Nanobody mutations against a carrier domain-containing protein

The starting design is a 122-residue nanobody (VHH) with no well-defined position on its target, a carrier domain-containing protein from the FCB group. All structures and outcomes here are predictions from a structural model, plausible but untested by experiment.

Target sequence: MATGTWEKLRMLVSKQFSIHQRHIKPDTNIYADLGADELDILNLSIRVEETFNIHIPNEKLATLRGRAEGIVALIATLSCEQRPARTLGTLNSQGK

Starting nanobody: DVQLVESGGGSVQAGGSLRLSCAASGRISSFSVMAWFRQAPGKEREFVVAILLSRGKTSYADSVKGRFTISVDNAKDTVYLQMNSLKPEDTAVYYCAAERSRVVTQSAFRYWGLGTQVTVSS

Predicted complex (target, then binder):
Amino acid sequence: MATGTWEKLRMLVSKQFSIHQRHIKPDTNIYADLGADELDILNLSIRVEETFNIHIPNEKLATLRGRAEGIVALIATLSCEQRPARTLGTLNSQGK
Amino acid sequence: DVQLVESGGGSVQAGGSLRLSCAASGRISSFSVMAWFRQAPGKEREFVVAILLSRGKTSYADSVKGRFTISVDNAKDTVYLQMNSLKPEDTAVYYCAAERSRVVTQSAFRYWGLGTQVTVSS
Repeated sequence: MATGTWEKLRMLVSKQFSIHQRHIKPDTNIYADLGADELDILNLSIRVEETFNIHIPNEKLATLRGRAEGIVALIATLSCEQRPARTLGTLNSQGK
Repeated sequence: DVQLVESGGGSVQAGGSLRLSCAASGRISSFSVMAWFRQAPGKEREFVVAILLSRGKTSYADSVKGRFTISVDNAKDTVYLQMNSLKPEDTAVYYCAAERSRVVTQSAFRYWGLGTQVTVSS
């Protein structure tokens, strides 16, 4: 398990839904168990993108409606796929 | 301050289509999110769809997914709701709403239009 990612996600969910972190387990379903609505899913996506420096494509937003462990896996995948672009972006403009 | 004006409502037979417009009196780029809500008589106002303007992310209520499409014309400062395959249960007053904050709940929308009536006959 990606412990740092899990703990950060649990903190974000705890703050957004006003639920103590101890009640948020890997199998917690954000939509079904916490009563998230469609605006909550959009808000959570913003917080996840900001916290983990990733971009979540529209076609992947449905993952945020599911189990927390699935969201952790999505974050890990996107972080891995997108990290080199962040490192390179400051040097390639106009300076070739 | 920016005002929102809806148009395009009307009466249509079940299975028909309507396109709603929400024109802003100022730049819609000043908002973080715009949304459509609807309220049927005797019911609570319900969420239909939202779009995060800077990122293009959309979320639709399950009851309208696949039938309704939100789109944005930044040049005209206008948001559209294309409503296809309309059902009698879609009958409601439709409201355009906007908010500048990135953390948004239904009760936090600060900017609202006056609404436009949509009536779907069976």

Residues are numbered sequentially along each chain, without an antibody numbering scheme. Each mutant is built on and compared with the template, the best design so far. Residues are the nanobody's unless marked as the target's.

Mutant 1. Methionine in place of Leu52 and glycine in place of Lys57 in CDR2, with lysine in place of Arg102 and leucine in place of Phe109 in CDR3, underperform in silico. Neither design docks reliably, so contacts offer no explanation.

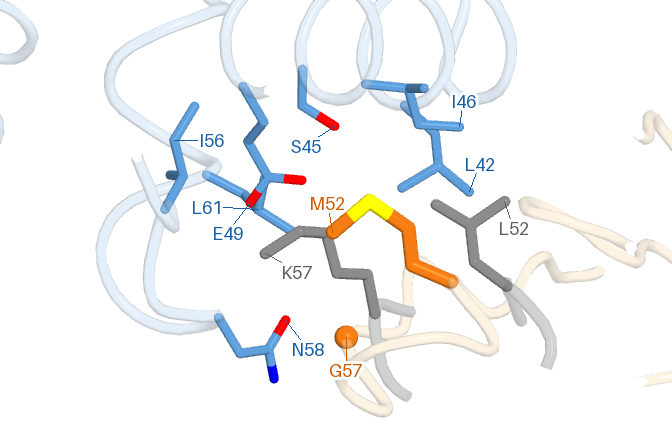
Mutations at 52 and 57 near target Leu42, Ser45 and Glu49, with old side chains gray, new ones orange and target residues blue. Only one of the repeated predictions is pictured each time, with dashes for its possible hydrogen bonds; the text goes by what most predictions agree on, which may be fewer bonds.

Mutant 2. Leucine in place of Gly56 in CDR2 comes out level in the prediction. The leucine grazes target Asn58, apparently too little to matter, and is not kept.

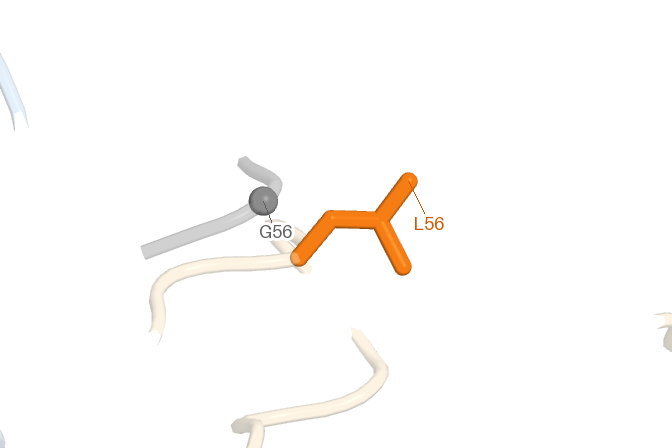
Leucine in place of Gly56, with no target residue near enough to draw.

Mutant 3. With valine in place of both Ala50 and Thr58, serine in place of Gln106 and threonine in place of Phe109, the design comes out behind. It still lacks a settled position, leaving the cause unknown.

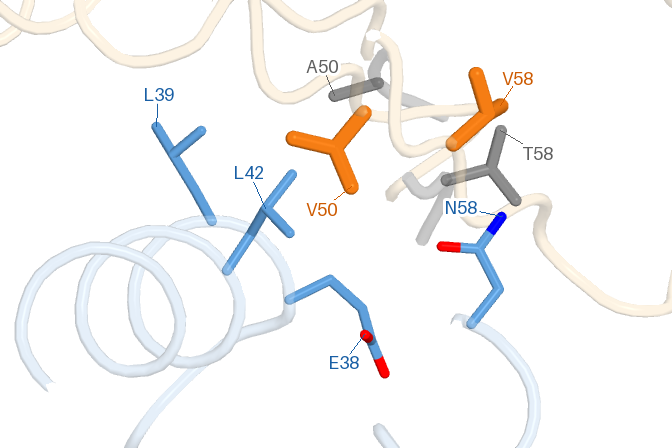
Valines at 50 and 58, with target Glu38, Leu39, Leu42 and Asn58.

Mutant 4. Lysine in place of Val103 in CDR3 makes no appreciable difference in silico. The added charge yields no defined interface, and the starting design remains the template.

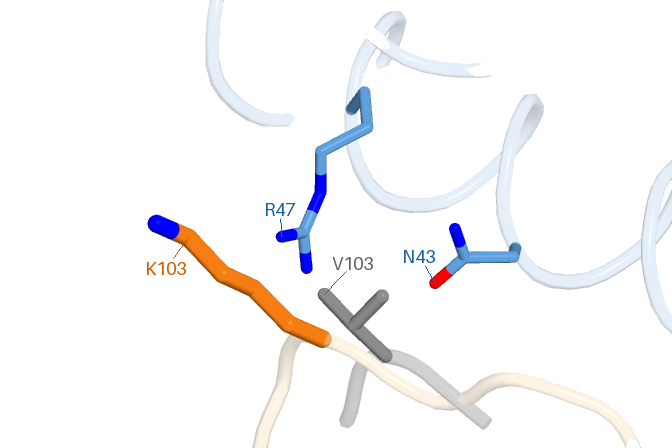
Lysine in place of Val103, with target Asn43 and Arg47.

Mutant 5. Isoleucine in place of Ser59 in CDR2 outperforms the template in silico. The nanobody now settles on the target, with Ile59 resting against target Glu38, Ile41 and Leu42. A branched hydrocarbon can cover this partly nonpolar surface better than a small hydroxyl side chain, which probably supplies an anchor. This mutant becomes the template.

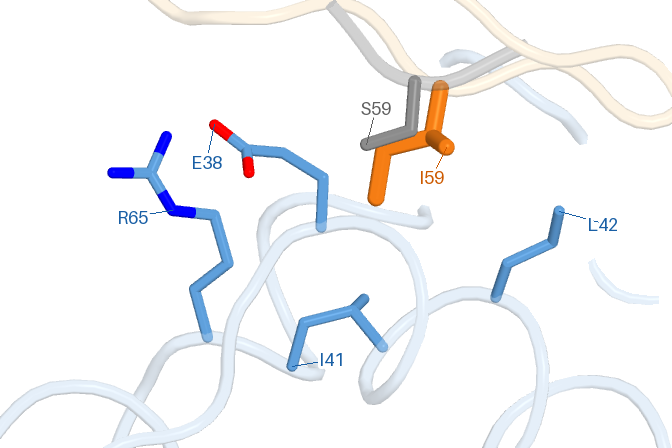
Isoleucine in place of Ser59, with target Glu38, Ile41 and Leu42.

Mutant 6. Histidine in place of Phe31, serine in place of Ile59 and aspartate in place of both Arg102 and Val104 come out far behind in the prediction. The defined interface disappears, including the packing of Ile59, the salt bridge from Arg102 to target Glu50 and the backbone hydrogen bond from Val104 to target Asn43. Phe31, in CDR1, had no steady contact. Lost packing and new negative charge facing an acidic surface could both contribute.

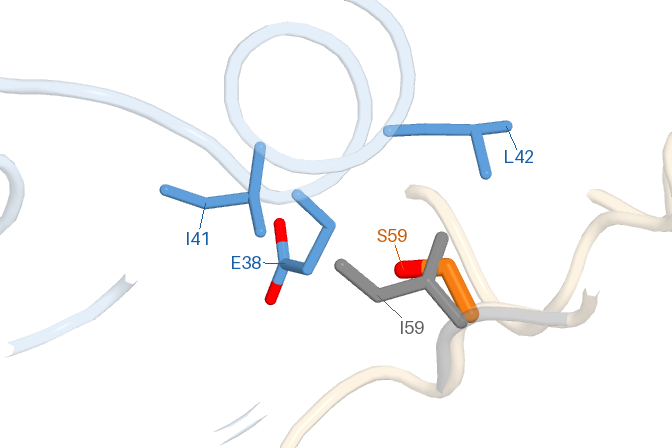
Serine in place of Ile59, overlaid on the template's pose, with target Glu38, Ile41 and Leu42.

Mutant 7. Arginine in place of Gln106 in CDR3 puts the design ahead in the prediction. Both side chains lie against target Leu39, while Arg102 gains a backbone hydrogen bond to target Arg47. Arginine's long stem and positive tip may suit a leucine flanked by acidic residues. Arg106 is carried forward.

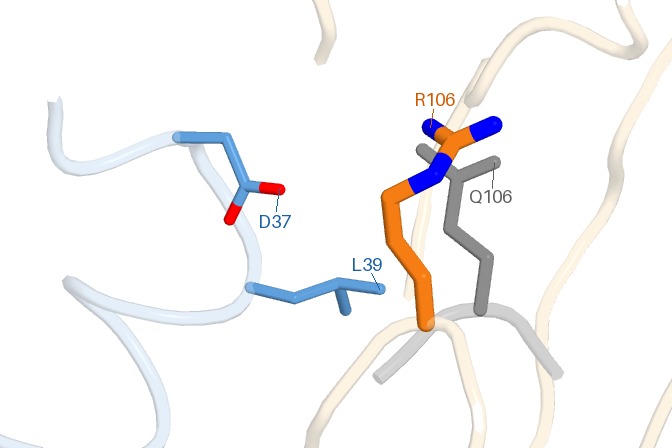
Arginine in place of Gln106, with target Asp37 and Leu39.

Mutant 8. Asparagine in place of Arg106 underperforms in silico. It only brushes target Asp37 and Leu39, and Arg102 loses its bond to target Arg47, although Arg55 gains a salt bridge to target Glu50. Asparagine is probably too short to cover the leucine as glutamine and arginine do.

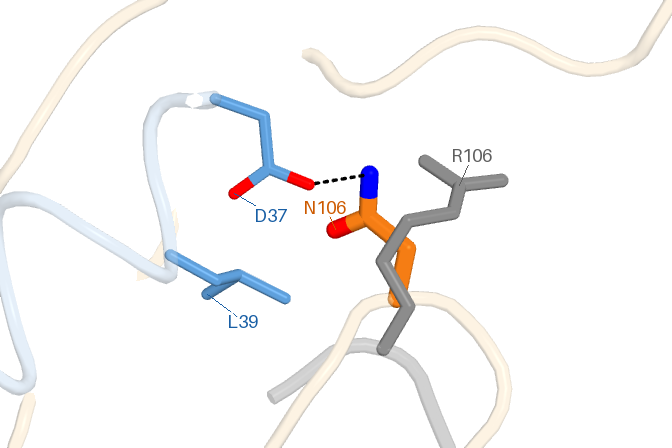
Asparagine in place of Arg106, with target Asp37 and Leu39.

Mutant 9. Phenylalanine in place of Leu52, valine in place of Ile59, glutamine in place of Arg100 and arginine in place of Val103 together outperform the template in silico. Phe52 covers target Leu42 and Ile46 as leucine did, and Val59 keeps target Glu38 and Leu42 but gives up Ile41. Arg103 leans on target Asn43, which valine only skimmed, and position 100 has no steady contact either way.

Elsewhere, Val33 meets target Leu42, Arg55 lies against target Ile46 and pairs with target Glu50, and Arg102 loses its bond to target Arg47. Fuller coverage of the nonpolar patch may explain the gain, but no single mutation can be credited. All four enter the template.

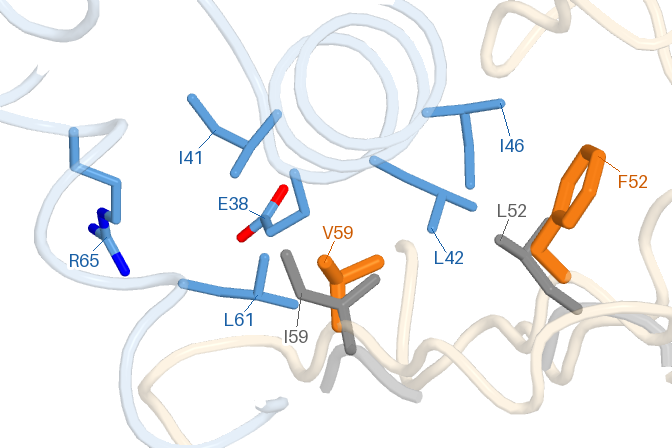
Valine at 59 and phenylalanine at 52, with target Glu38, Leu42 and Ile46.

Mutant 10. Aspartate in place of Val104 in CDR3 falls far behind in the prediction. Valine made a backbone hydrogen bond to target Asn43, and with aspartate the nanobody has no reliable placement. Since aspartate has the same backbone, the likely cause is the cost of burying a charge near target Leu39. This mutation alone could also account for mutant 6.

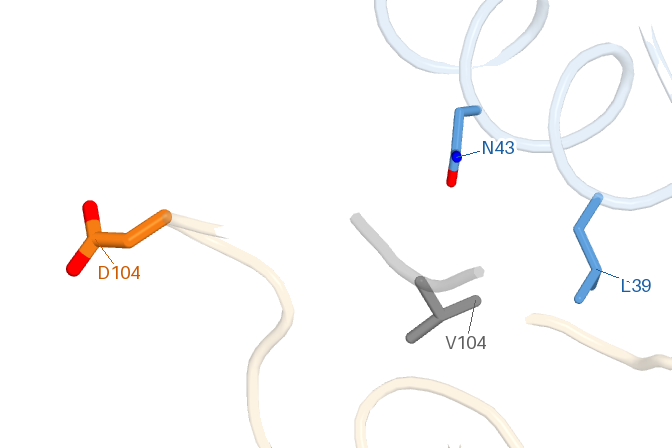
Aspartate in place of Val104, overlaid on the template's pose, with target Leu39 and Asn43.

Mutant 11. With methionine in place of Glu99 in CDR3, the design comes out ahead in the prediction. Neither residue steadily touches the target, so the effect seems indirect, perhaps through loop shape or the removal of a negative charge. Lys57 gains contact with target Ser45, and Val104 with target Asn43. Meanwhile Arg55 and Lys57 leave target Ile46, and Arg106 loses a salt bridge to target Asp37. Met99 joins the template.

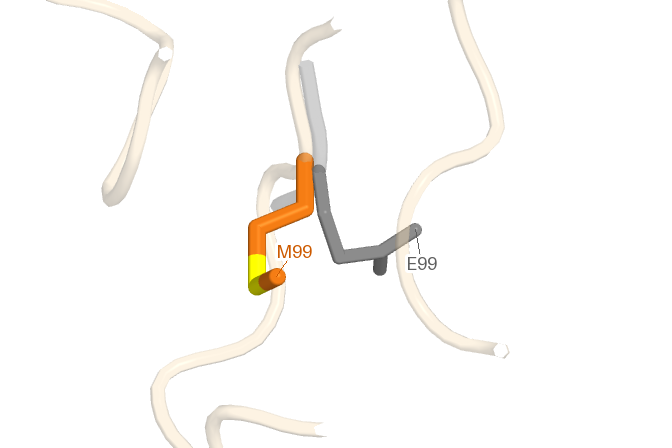
Methionine in place of Glu99, with no target residue near enough to draw.

Mutant 12. Leucine in place of Phe52, serine in place of Val59, glutamate in place of Met99 and glutamine in place of Arg106 underperform by a wide margin in silico. These returns to starting residues leave no settled interface, so the packing on target Glu38, Leu42 and Ile46 goes. Serine at 59 is a plausible cause, given mutant 5, but is not tested separately here.

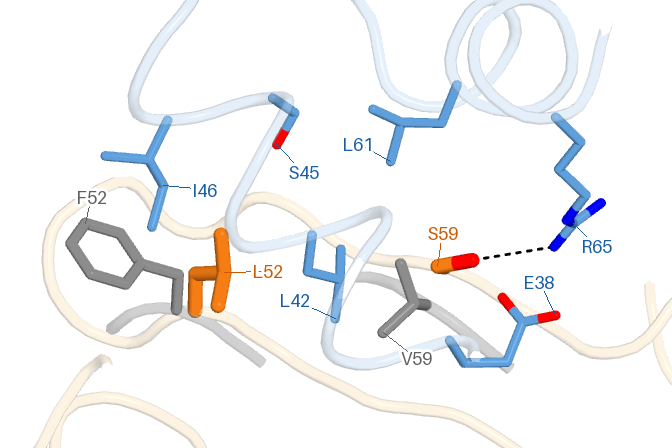
Serine at 59 and leucine at 52, with target Glu38, Leu42 and Ile46.

Mutant 13. Glutamate in place of Thr105 in CDR3 leaves the prediction about even. Either residue just skims target Leu39, which probably leaves room for a charge. Val104 gains contact with target Leu42, while Asp62 comes near the like charge of target Glu38. The template keeps threonine.

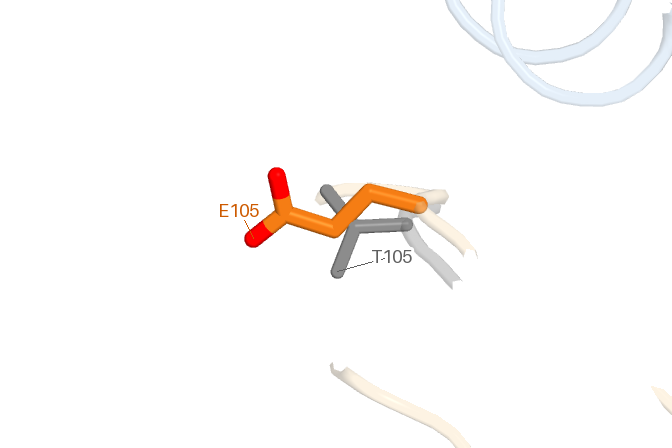
Glutamate in place of Thr105, with no target residue near enough to draw.

Mutant 14. Proline in place of Ala50, glutamine in place of Arg55, asparagine in place of Thr58 and isoleucine in place of Arg103 leave the design far behind in silico. Gln55 lacks arginine's salt bridges to target Glu49 and Glu50, and the backbone hydrogen bond from position 58 to target Asn58 is lost. Position 103 loses its faint contacts, and Lys57 leaves target Ser45.

In exchange, Pro50 presses on target Glu38 and Leu39, Val59 reaches target Ile41, and Tyr60 makes a backbone hydrogen bond to target Arg65. The lost polar contacts may outweigh these gains, though the four effects cannot be separated.

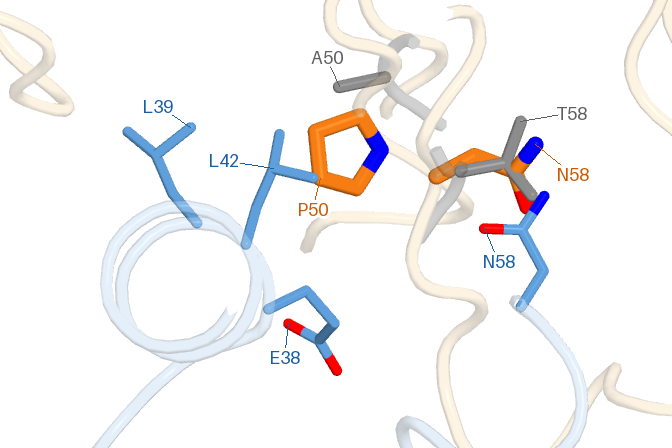
Proline at 50 and asparagine at 58, with target Glu38, Leu39, Leu42 and Asn58.

Mutant 15. Phenylalanine in place of Val59 strongly underperforms in silico. The ring keeps target Glu38 and reaches target Ile41 and Leu61, and Arg106 settles on target Leu39. However, positions 59 and 52 both lose target Leu42, Gly56 loses its backbone hydrogen bond to target Asn58, and Lys57 leaves target Ser45. The ring seems to displace CDR2 where valine and isoleucine fit.

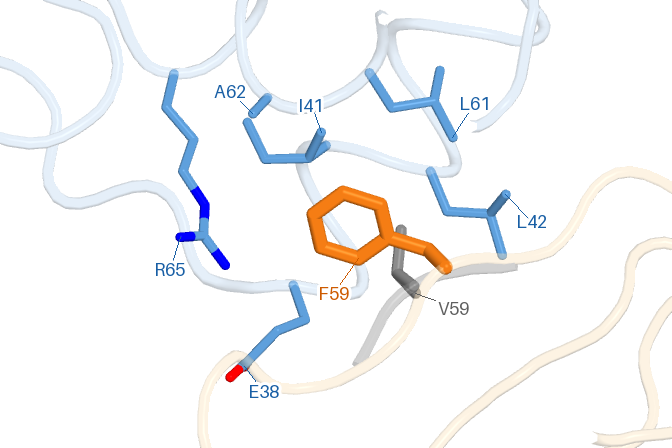
Phenylalanine in place of Val59, with target Glu38, Ile41, Leu42 and Leu61.

Mutant 16. Glutamate in place of Ala50, phenylalanine in place of Gly56, leucine in place of Arg102 and arginine in place of Thr105 come out far behind in the prediction. Docking becomes uncertain, removing the backbone bonds from Gly56 to target Asn58 and from Arg102 to target Arg47. Leucine cannot replace the salt bridge to target Glu50, and Glu50 of the nanobody puts a charge where alanine skimmed target Leu39 and Leu42. Any of these changes could contribute.

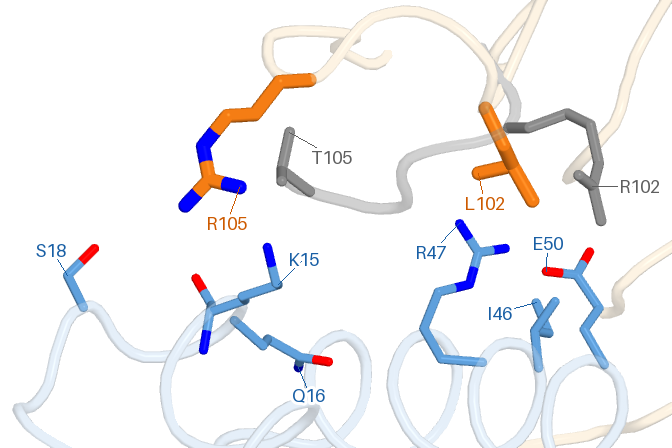
Leucine at 102 and arginine at 105, overlaid on the template's pose, with target Ile46, Arg47 and Glu50.

The best design is mutant 11, which carries Phe52, Val59, Met99, Gln100, Arg103 and Arg106. It far outperforms the starting design in silico and has a well-defined predicted interface.

Final nanobody: DVQLVESGGGSVQAGGSLRLSCAASGRISSFSVMAWFRQAPGKEREFVVAIFLSRGKTVYADSVKGRFTISVDNAKDTVYLQMNSLKPEDTAVYYCAAMQSRRVTRSAFRYWGLGTQVTVSS

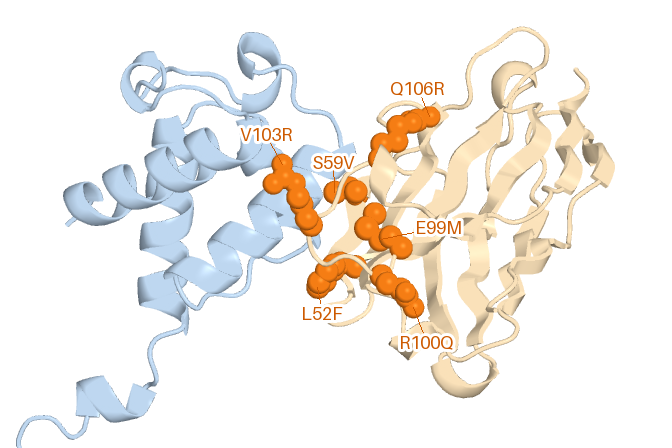
The final complex, with the target pale blue, the nanobody pale orange and side chains that differ from the start as orange spheres.

The predictions favor nonpolar cover for the target's helical face at Leu39, Leu42 and Ile46. Val33, Phe52 and Val59 gather around target Leu42, while framework Phe47, Val104 and Phe109 cover target Leu39. The clearest preferences are for a medium, branched hydrophobic side chain at 59 and for valine over aspartate at 104. Arginine is preferred at 106 and methionine at 99, although neither makes a firm contact in the final model.

Around this core, the predictions favor complementary charges: Arg55, Lys57 and Arg102 against target Glu49 and Glu50, and framework Asp62 against target Arg65. Backbone hydrogen bonds from Gly56 and Thr58 to target Asn58, Val104 to target Asn43 and Arg102 to target Arg47 complete the interface. The predictions argue against serine or phenylalanine at 59, aspartate at 104 and asparagine at 106. They also disfavor removing Arg55 or Arg102, though that evidence comes only from combined mutations.